A binder for this site on a bacterial YlbF family regulator had to cover aliphatic and aromatic side chains on the target's helices while accommodating the charged groups among them. Burying such a surface pays only if the shapes match and nearby charges keep water or a partner.

The target sequence was MTTLSPEIEQAARTLGQALRANPAVQAYLEAAQRVAADPEAADLEKQLYATYEALIARQQKGEQIPREEVEAFYALRDRFFSHPVVQERENALQPLKSLFLEAGVELSAPLGVDYTTLAQKG

The starting 92-residue minibinder was SEDLERAVRLKDEFESLRRQLRRVRREGSDEDTEQRIFDLKLKALAVRRDAKRLLAAVASSDDDDDEDGIVVIIHFFAWYIPGMSFTDILRN

In silico complex, binder last:
Amino acid sequence: MTTLSPEIEQAARTLGQALRANPAVQAYLEAAQRVAADPEAADLEKQLYATYEALIARQQKGEQIPREEVEAFYALRDRFFSHPVVQERENALQPLKSLFLEAGVELSAPLGVDYTTLAQKG
Amino acid sequence: SEDLERAVRLKDEFESLRRQLRRVRREGSDEDTEQRIFDLKLKALAVRRDAKRLLAAVASSDDDDDEDGIVVIIHFFAWYIPGMSFTDILRN
Repeated sequence: MTTLSPEIEQAARTLGQALRANPAVQAYLEAAQRVAADPEAADLEKQLYATYEALIARQQKGEQIPREEVEAFYALRDRFFSHPVVQERENALQPLKSLFLEAGVELSAPLGVDYTTLAQKG
Repeated sequence: SEDLERAVRLKDEFESLRRQLRRVRREGSDEDTEQRIFDLKLKALAVRRDAKRLLAAVASSDDDDDEDGIVVIIHFFAWYIPGMSFTDILRN
């Protein structure tokens, strides 16, 4: 059950449909599916996520991560991001950043939210 | 609007971490510099994780105030997608 007013809900659906139909979004979704379907890339991504989650937990407990483990993490990062299907996803992501920034500006202007300040300073 | 306040704090923390990263890269040139960059990147990844958790909680909330939830979502689109991608944190 939605708590959105009917007008806001319809506007959100219309925006979502337009974004999903955008060629840059479609290209990214297809590239993301190829990463998930590639056994090597998917396994590297799983390892990368599991490793950084463990490192975050240790840092939050006050541990300083030893240099050897930092170097191992960067080696894993380099293996992942050098994979051809991962590179395709990263290339497809770049146009999405502009698209979502533009959409956010148009969405926030009537609400008085300074979307460009939030996005540019991030 | 507790969720909005938390979203603003996460954004401010992330921007502070990015400023610190830029400063460390500009001024540092030794082995300790690389460790400091890693520590800051890891903190930025933690902020990203907390932002994802907040967004998921807002999206599933049975909240009586639709406008606050929408503002939190717009706030995240302003900085989360353009500035917090896993790649951007790890590569920049």

All structures and effects on binding described here came from computation, not experiment. Each mutant was built on the current lead, initially the starting design, and compared with it.

The first mutant changed binder lysine 11 to glycine, leucine 45 to phenylalanine and phenylalanine 86 to isoleucine. Predicted affinity fell. Leu45 and Phe86 had both rested against target Tyr52, and Lys11 against target Leu118. No reliable complex emerged, perhaps because the fit around Tyr52 was disturbed.

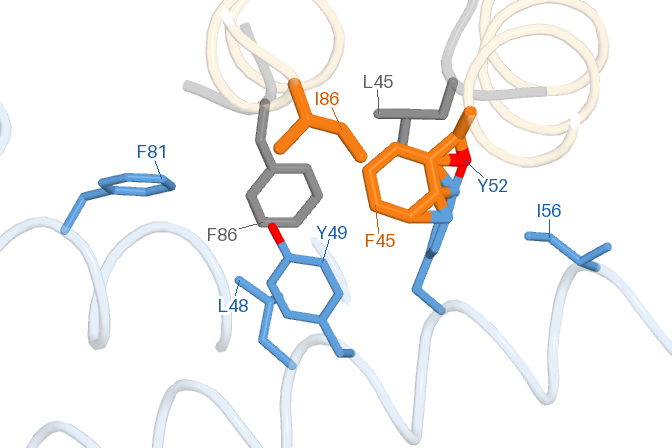
Leucine 45 to phenylalanine and phenylalanine 86 to isoleucine near target Tyr49 and Tyr52, with old side chains gray, new ones orange and target residues blue. Only one of the repeated predictions is pictured each time, with dashes for its possible hydrogen bonds; some don't hold up in repeat predictions, and the text doesn't count them.

Changing glutamate 15 to aspartate, glutamine 35 to asparagine and leucine 45 to glutamine was predicted to be very harmful. The binding mode became uncertain. Shortening Gln35 may have broken its hydrogen bond to the target's Ile65 backbone, and a polar amide would replace leucine poorly against target Tyr52.

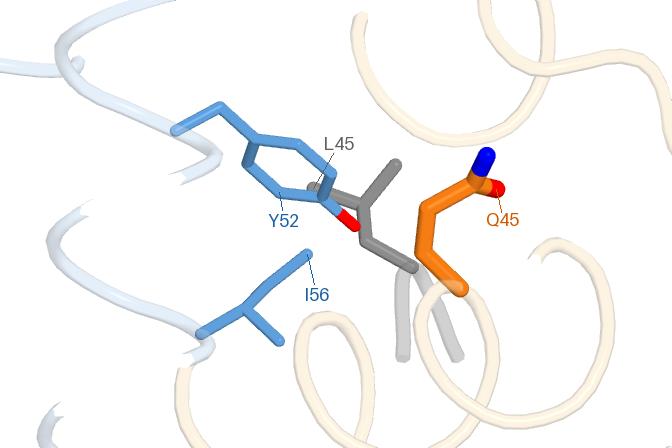
Leucine 45 to glutamine near target Tyr52 and Ile56.

With aspartate 39 to glutamate, leucine 42 to lysine and aspartate 88 to glutamate, predicted affinity dropped sharply. Leu42 had nestled against target Leu55, Ile56 and Gln59, where burying a charge would probably be costly, although no dependable structure confirmed this.

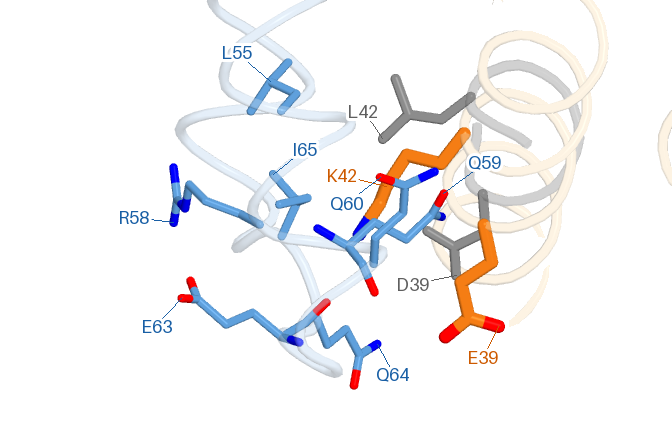
Leucine 42 to lysine and aspartate 39 to glutamate, overlaid on the earlier pose near target Leu55 and Gln59.

The next mutant combined phenylalanine 38 to tyrosine, tryptophan 79 to isoleucine and serine 85 to tyrosine. The predicted effect was strongly negative, and the binder could not be placed reliably. Phe38 had lain among target Ile65, Val70, Phe73 and Tyr74, which may have left no room for a hydroxyl.

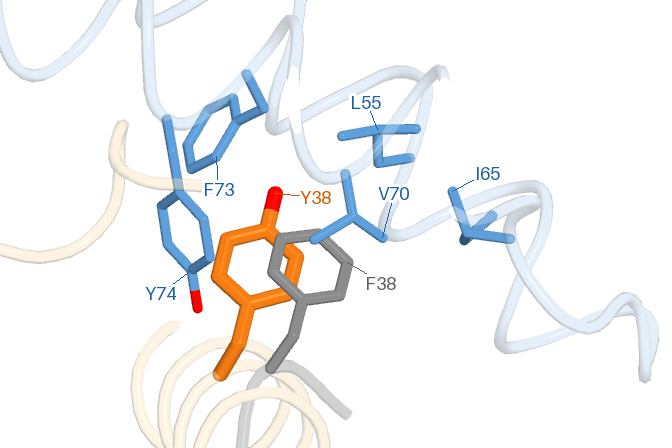
Phenylalanine 38 to tyrosine, overlaid on the earlier pose near target Ile65, Val70, Phe73 and Tyr74.

Glutamate 31 to methionine, leucine 45 to arginine and alanine 46 to valine were together predicted to be highly damaging. The pose was unresolved. Arginine brought charge to the contact with target Tyr52, while valine, a poorer helix former than alanine, may have crowded target Ile56.

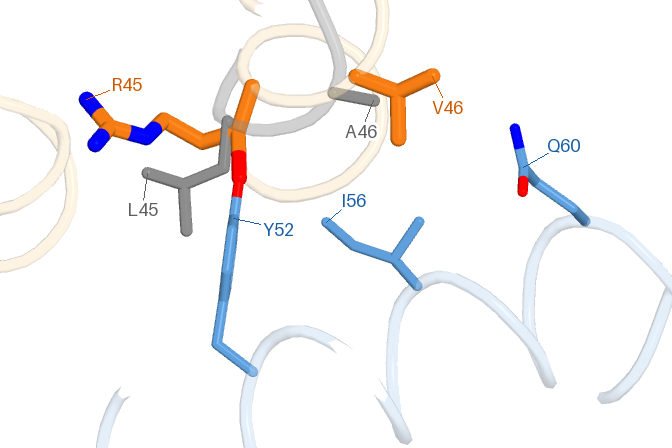
Leucine 45 to arginine and alanine 46 to valine near target Tyr52 and Ile56.

For isoleucine 74 to tyrosine, tryptophan 79 to isoleucine and threonine 87 to alanine, predicted affinity increased. Tyr74 kept the contact with target Leu107, and Ile79 gave up a marginal one with Leu118. Ala87 stayed against target Phe81 but lost threonine's hydrogen bond to Glu90. Elsewhere, binder Ile70 and Ile81 reached target Ala12 and Lys97, respectively, possibly compensating. This mutant became the current lead.

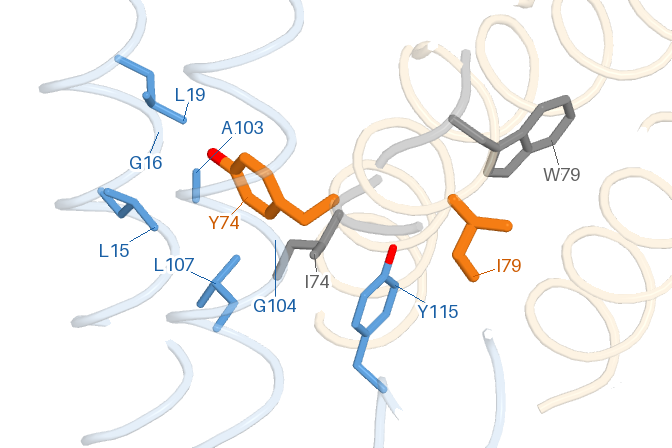
Isoleucine 74 to tyrosine and tryptophan 79 to isoleucine near target Leu107 and Tyr115, with the old binder overlaid on the new pose.

Lysine 52 to isoleucine, aspartate 64 to glutamine, isoleucine 79 to glycine and alanine 87 to arginine lowered predicted affinity steeply. No credible pose remained. Glycine could have loosened the binder's third helix, and arginine may have been too bulky beside target Phe81.

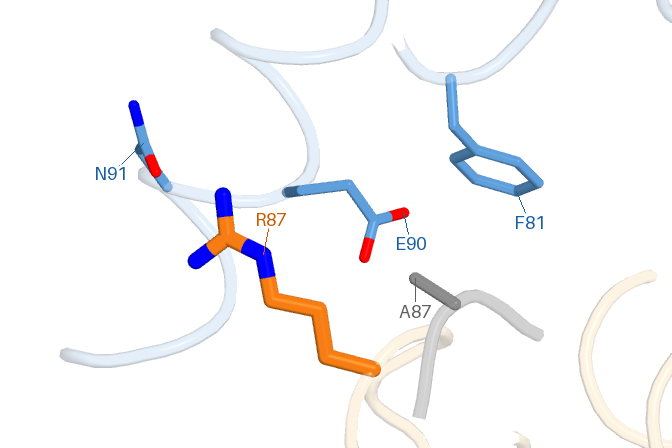
Alanine 87 to arginine near target Phe81 and Glu90.

Another mutant carried serine 1 to phenylalanine, leucine 45 to phenylalanine and phenylalanine 86 to valine, and was predicted to be very damaging. Its placement was doubtful. Like the first mutant, it enlarged residue 45 and put a β-branched side chain at 86, a pairing that may have fitted poorly around target Tyr52.

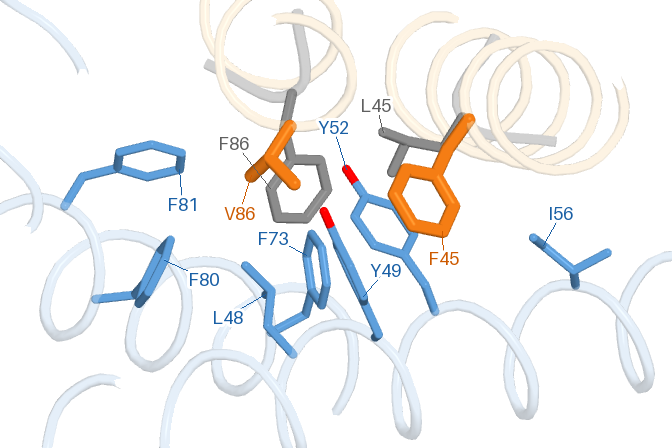
Leucine 45 to phenylalanine and phenylalanine 86 to valine near target Tyr49, Tyr52 and Phe81.

After lysine 11 to arginine, lysine 41 to arginine and leucine 45 to alanine, predicted affinity decreased greatly. The complex was poorly defined. Alanine probably left target Tyr52 uncovered, while Arg41 retained a positive charge that had sat close to target Arg77.

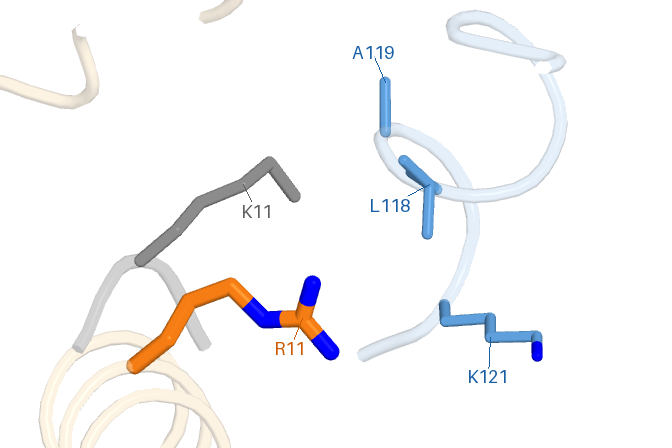
Lysine 11 to arginine, overlaid on the earlier pose near target Leu118 and Ala119.

Phenylalanine 38 to leucine, alanine 78 to glutamate and isoleucine 79 to valine had a large negative predicted effect. No trustworthy arrangement was found. Leucine may have underfilled the space beside target Phe73 and Tyr74, and glutamate added charge where Ala78 had met target Tyr115.

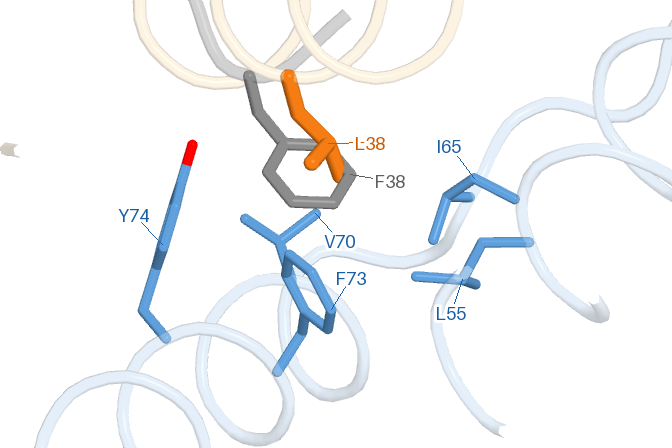
Phenylalanine 38 to leucine near target Ile65, Val70, Phe73 and Tyr74.

Returning tyrosine 74 to isoleucine, with histidine 75 to phenylalanine and alanine 78 to valine, was predicted to be helpful. The binder shifted, with Ile74 still against target Leu107 and Phe75 lacking a steady partner. Val78 lost alanine's backbone hydrogen bond to target Tyr115 but touched both that ring and Gly104, plausibly filling the space that glycine leaves. These changes were carried forward.

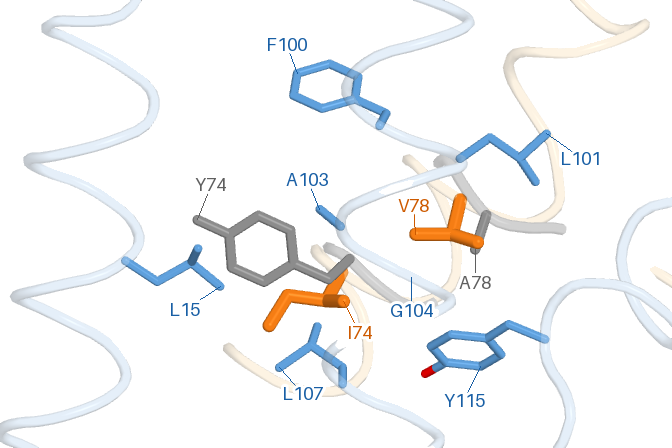
Tyrosine 74 to isoleucine and alanine 78 to valine near target Gly104, Leu107 and Tyr115.

With glutamate 67 to proline, glycine 69 to threonine, valine 71 to isoleucine and phenylalanine 86 to leucine, predicted affinity rose. The pose moved again. The longer Ile71 reached target Leu19, and binder Lys41 settled against target Tyr74. Leu86 kept target Tyr49 and Phe81 but released Leu48 and Tyr52. Pro67 and Thr69 made no lasting contact, so any contribution was presumably through the binder's conformation. This became the current lead.

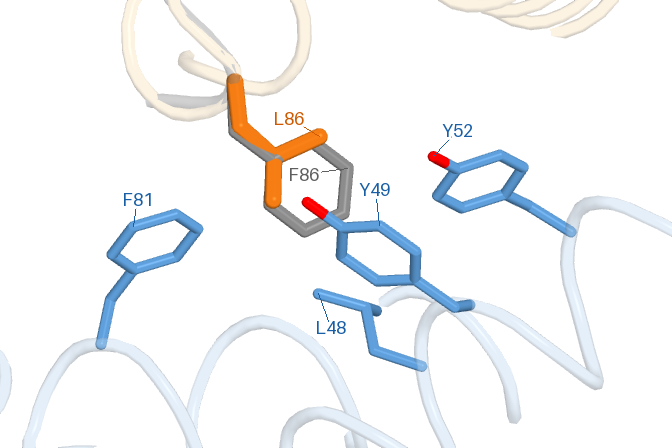
Phenylalanine 86 to leucine near target Leu48, Tyr49, Tyr52 and Phe81.

Aspartate 3 to glutamate, isoleucine 70 to arginine, alanine 87 to asparagine and arginine 91 to tyrosine were predicted to be tolerated, with little net change. Tyr91 lay against target Arg77 and Phe81 and hydrogen-bonded to Asp78, while Asn87 added contact with Glu90. However, Arg70 lost isoleucine's contact with target Leu29, and binder Lys41 left target Tyr74. Gains and losses apparently cancelled, and the current lead was kept.

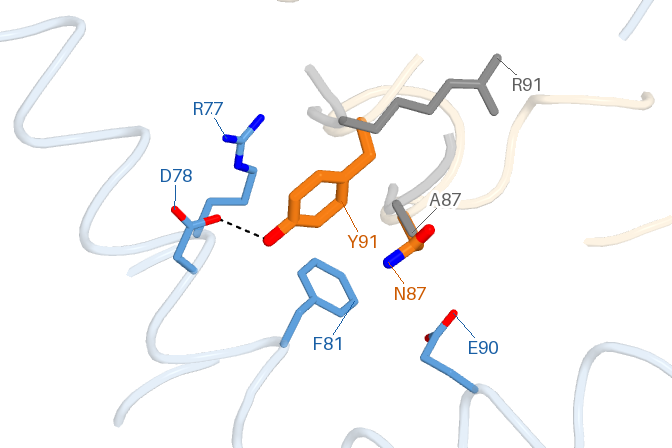
Arginine 91 to tyrosine and alanine 87 to asparagine near target Arg77, Asp78, Phe81 and Glu90.

Proline 67 to alanine, isoleucine 71 to valine, valine 78 to isoleucine and isoleucine 79 to lysine caused predicted affinity to fall sharply. In the current lead, Val78 touched target Lys97 and Phe100, and Ile79 touched Phe100 and Leu101. The mutant lacked a convincing pose, possibly because lysine suited that nonpolar patch poorly and valine fell short of target Leu19.

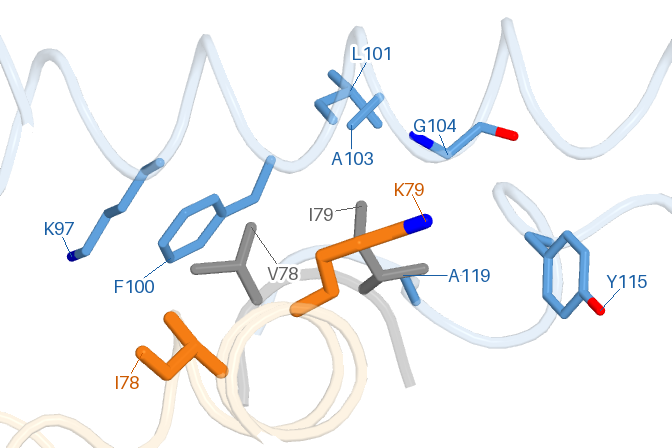
Isoleucine 79 to lysine and valine 78 to isoleucine near target Lys97, Phe100 and Leu101.

Glutamate 31 to aspartate, glutamine 35 to asparagine, lysine 52 to arginine and leucine 86 to aspartate were predicted to be very harmful. Asn35 lost the hydrogen bond to the target's Ile65 backbone. Asp86 left target Phe81 and only grazed Tyr49, consistent with a carboxylate preferring water to aromatic rings.

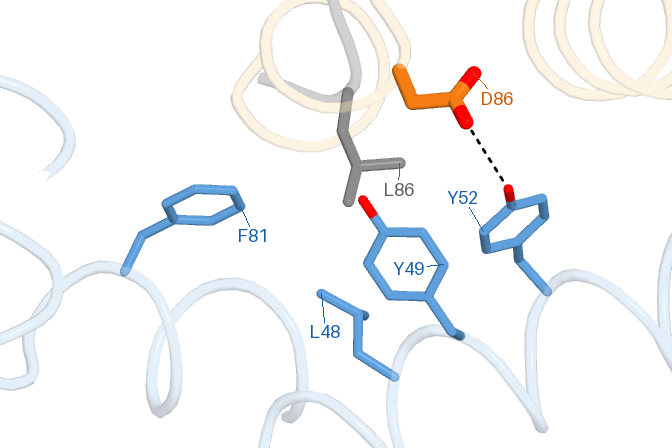
Leucine 86 to aspartate near target Tyr49 and Phe81.

For lysine 41 to glutamate, leucine 45 to phenylalanine, isoleucine 71 to leucine and phenylalanine 75 to lysine, the predicted effect was strongly negative. Glu41 formed a salt bridge with target Arg77, and Phe45 spread across target Tyr49, Tyr52 and Ile56. Yet the binder shifted, Leu71 lost target Leu19, and Gln35 lost its bond to target Ile65. These losses may have mattered more, though the contacts did not clearly explain so large a fall.

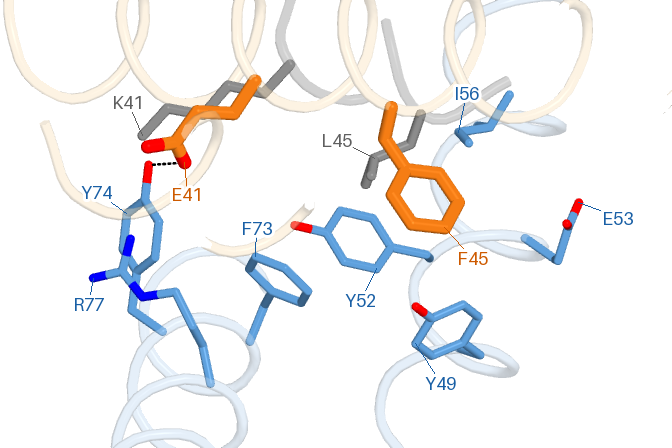
Leucine 45 to phenylalanine and lysine 41 to glutamate near target Tyr52, Tyr74 and Arg77.

The best design was the mutant that introduced Pro67, Thr69, Ile71 and Leu86. It had a confidently modelled interface and far higher predicted affinity than the start.

Its sequence was SEDLERAVRLKDEFESLRRQLRRVRREGSDEDTEQRIFDLKLKALAVRRDAKRLLAAVASSDDDDDPDTIIVIIFFFVIYIPGMSLADILRN

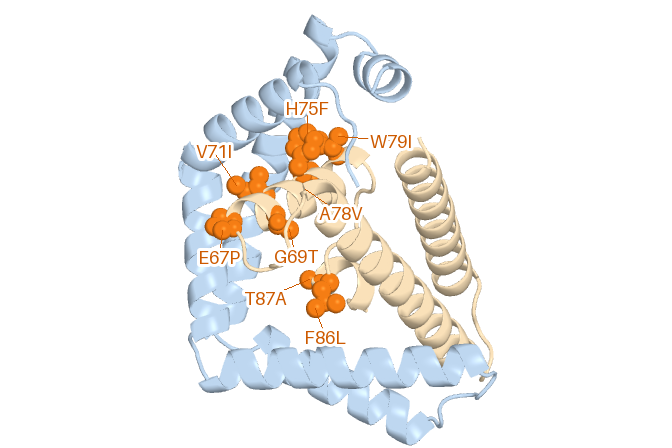
The final complex, with the target pale blue, the binder pale orange and side chains differing from the start as orange spheres.

Because changes always came in groups, preferences at single positions remained inferences. On the binder's second helix, the predictions favored Phe38 against target Ile65, Val70, Phe73 and Tyr74, Leu42 and Ala46 against Ile56, and Leu45 against Tyr52. On the third helix, they favored branched nonpolar side chains, with Ile71 on target Leu19 and Ile74, Val78 and Ile79 around Phe100. On the fourth, Leu86 covered target Tyr49 and Phe81, and Leu90 met Phe73 and Arg77. Polar support came from binder Gln35 bonding to the target's Ile65 backbone and from Arg49, Asp68 and Asp88 pairing with target Glu53, Arg20 and Lys97, respectively. The predictions disfavored mutants that replaced Phe38 or Leu45, shortened Gln35, or put charge at binder positions 42, 78, 79 or 86.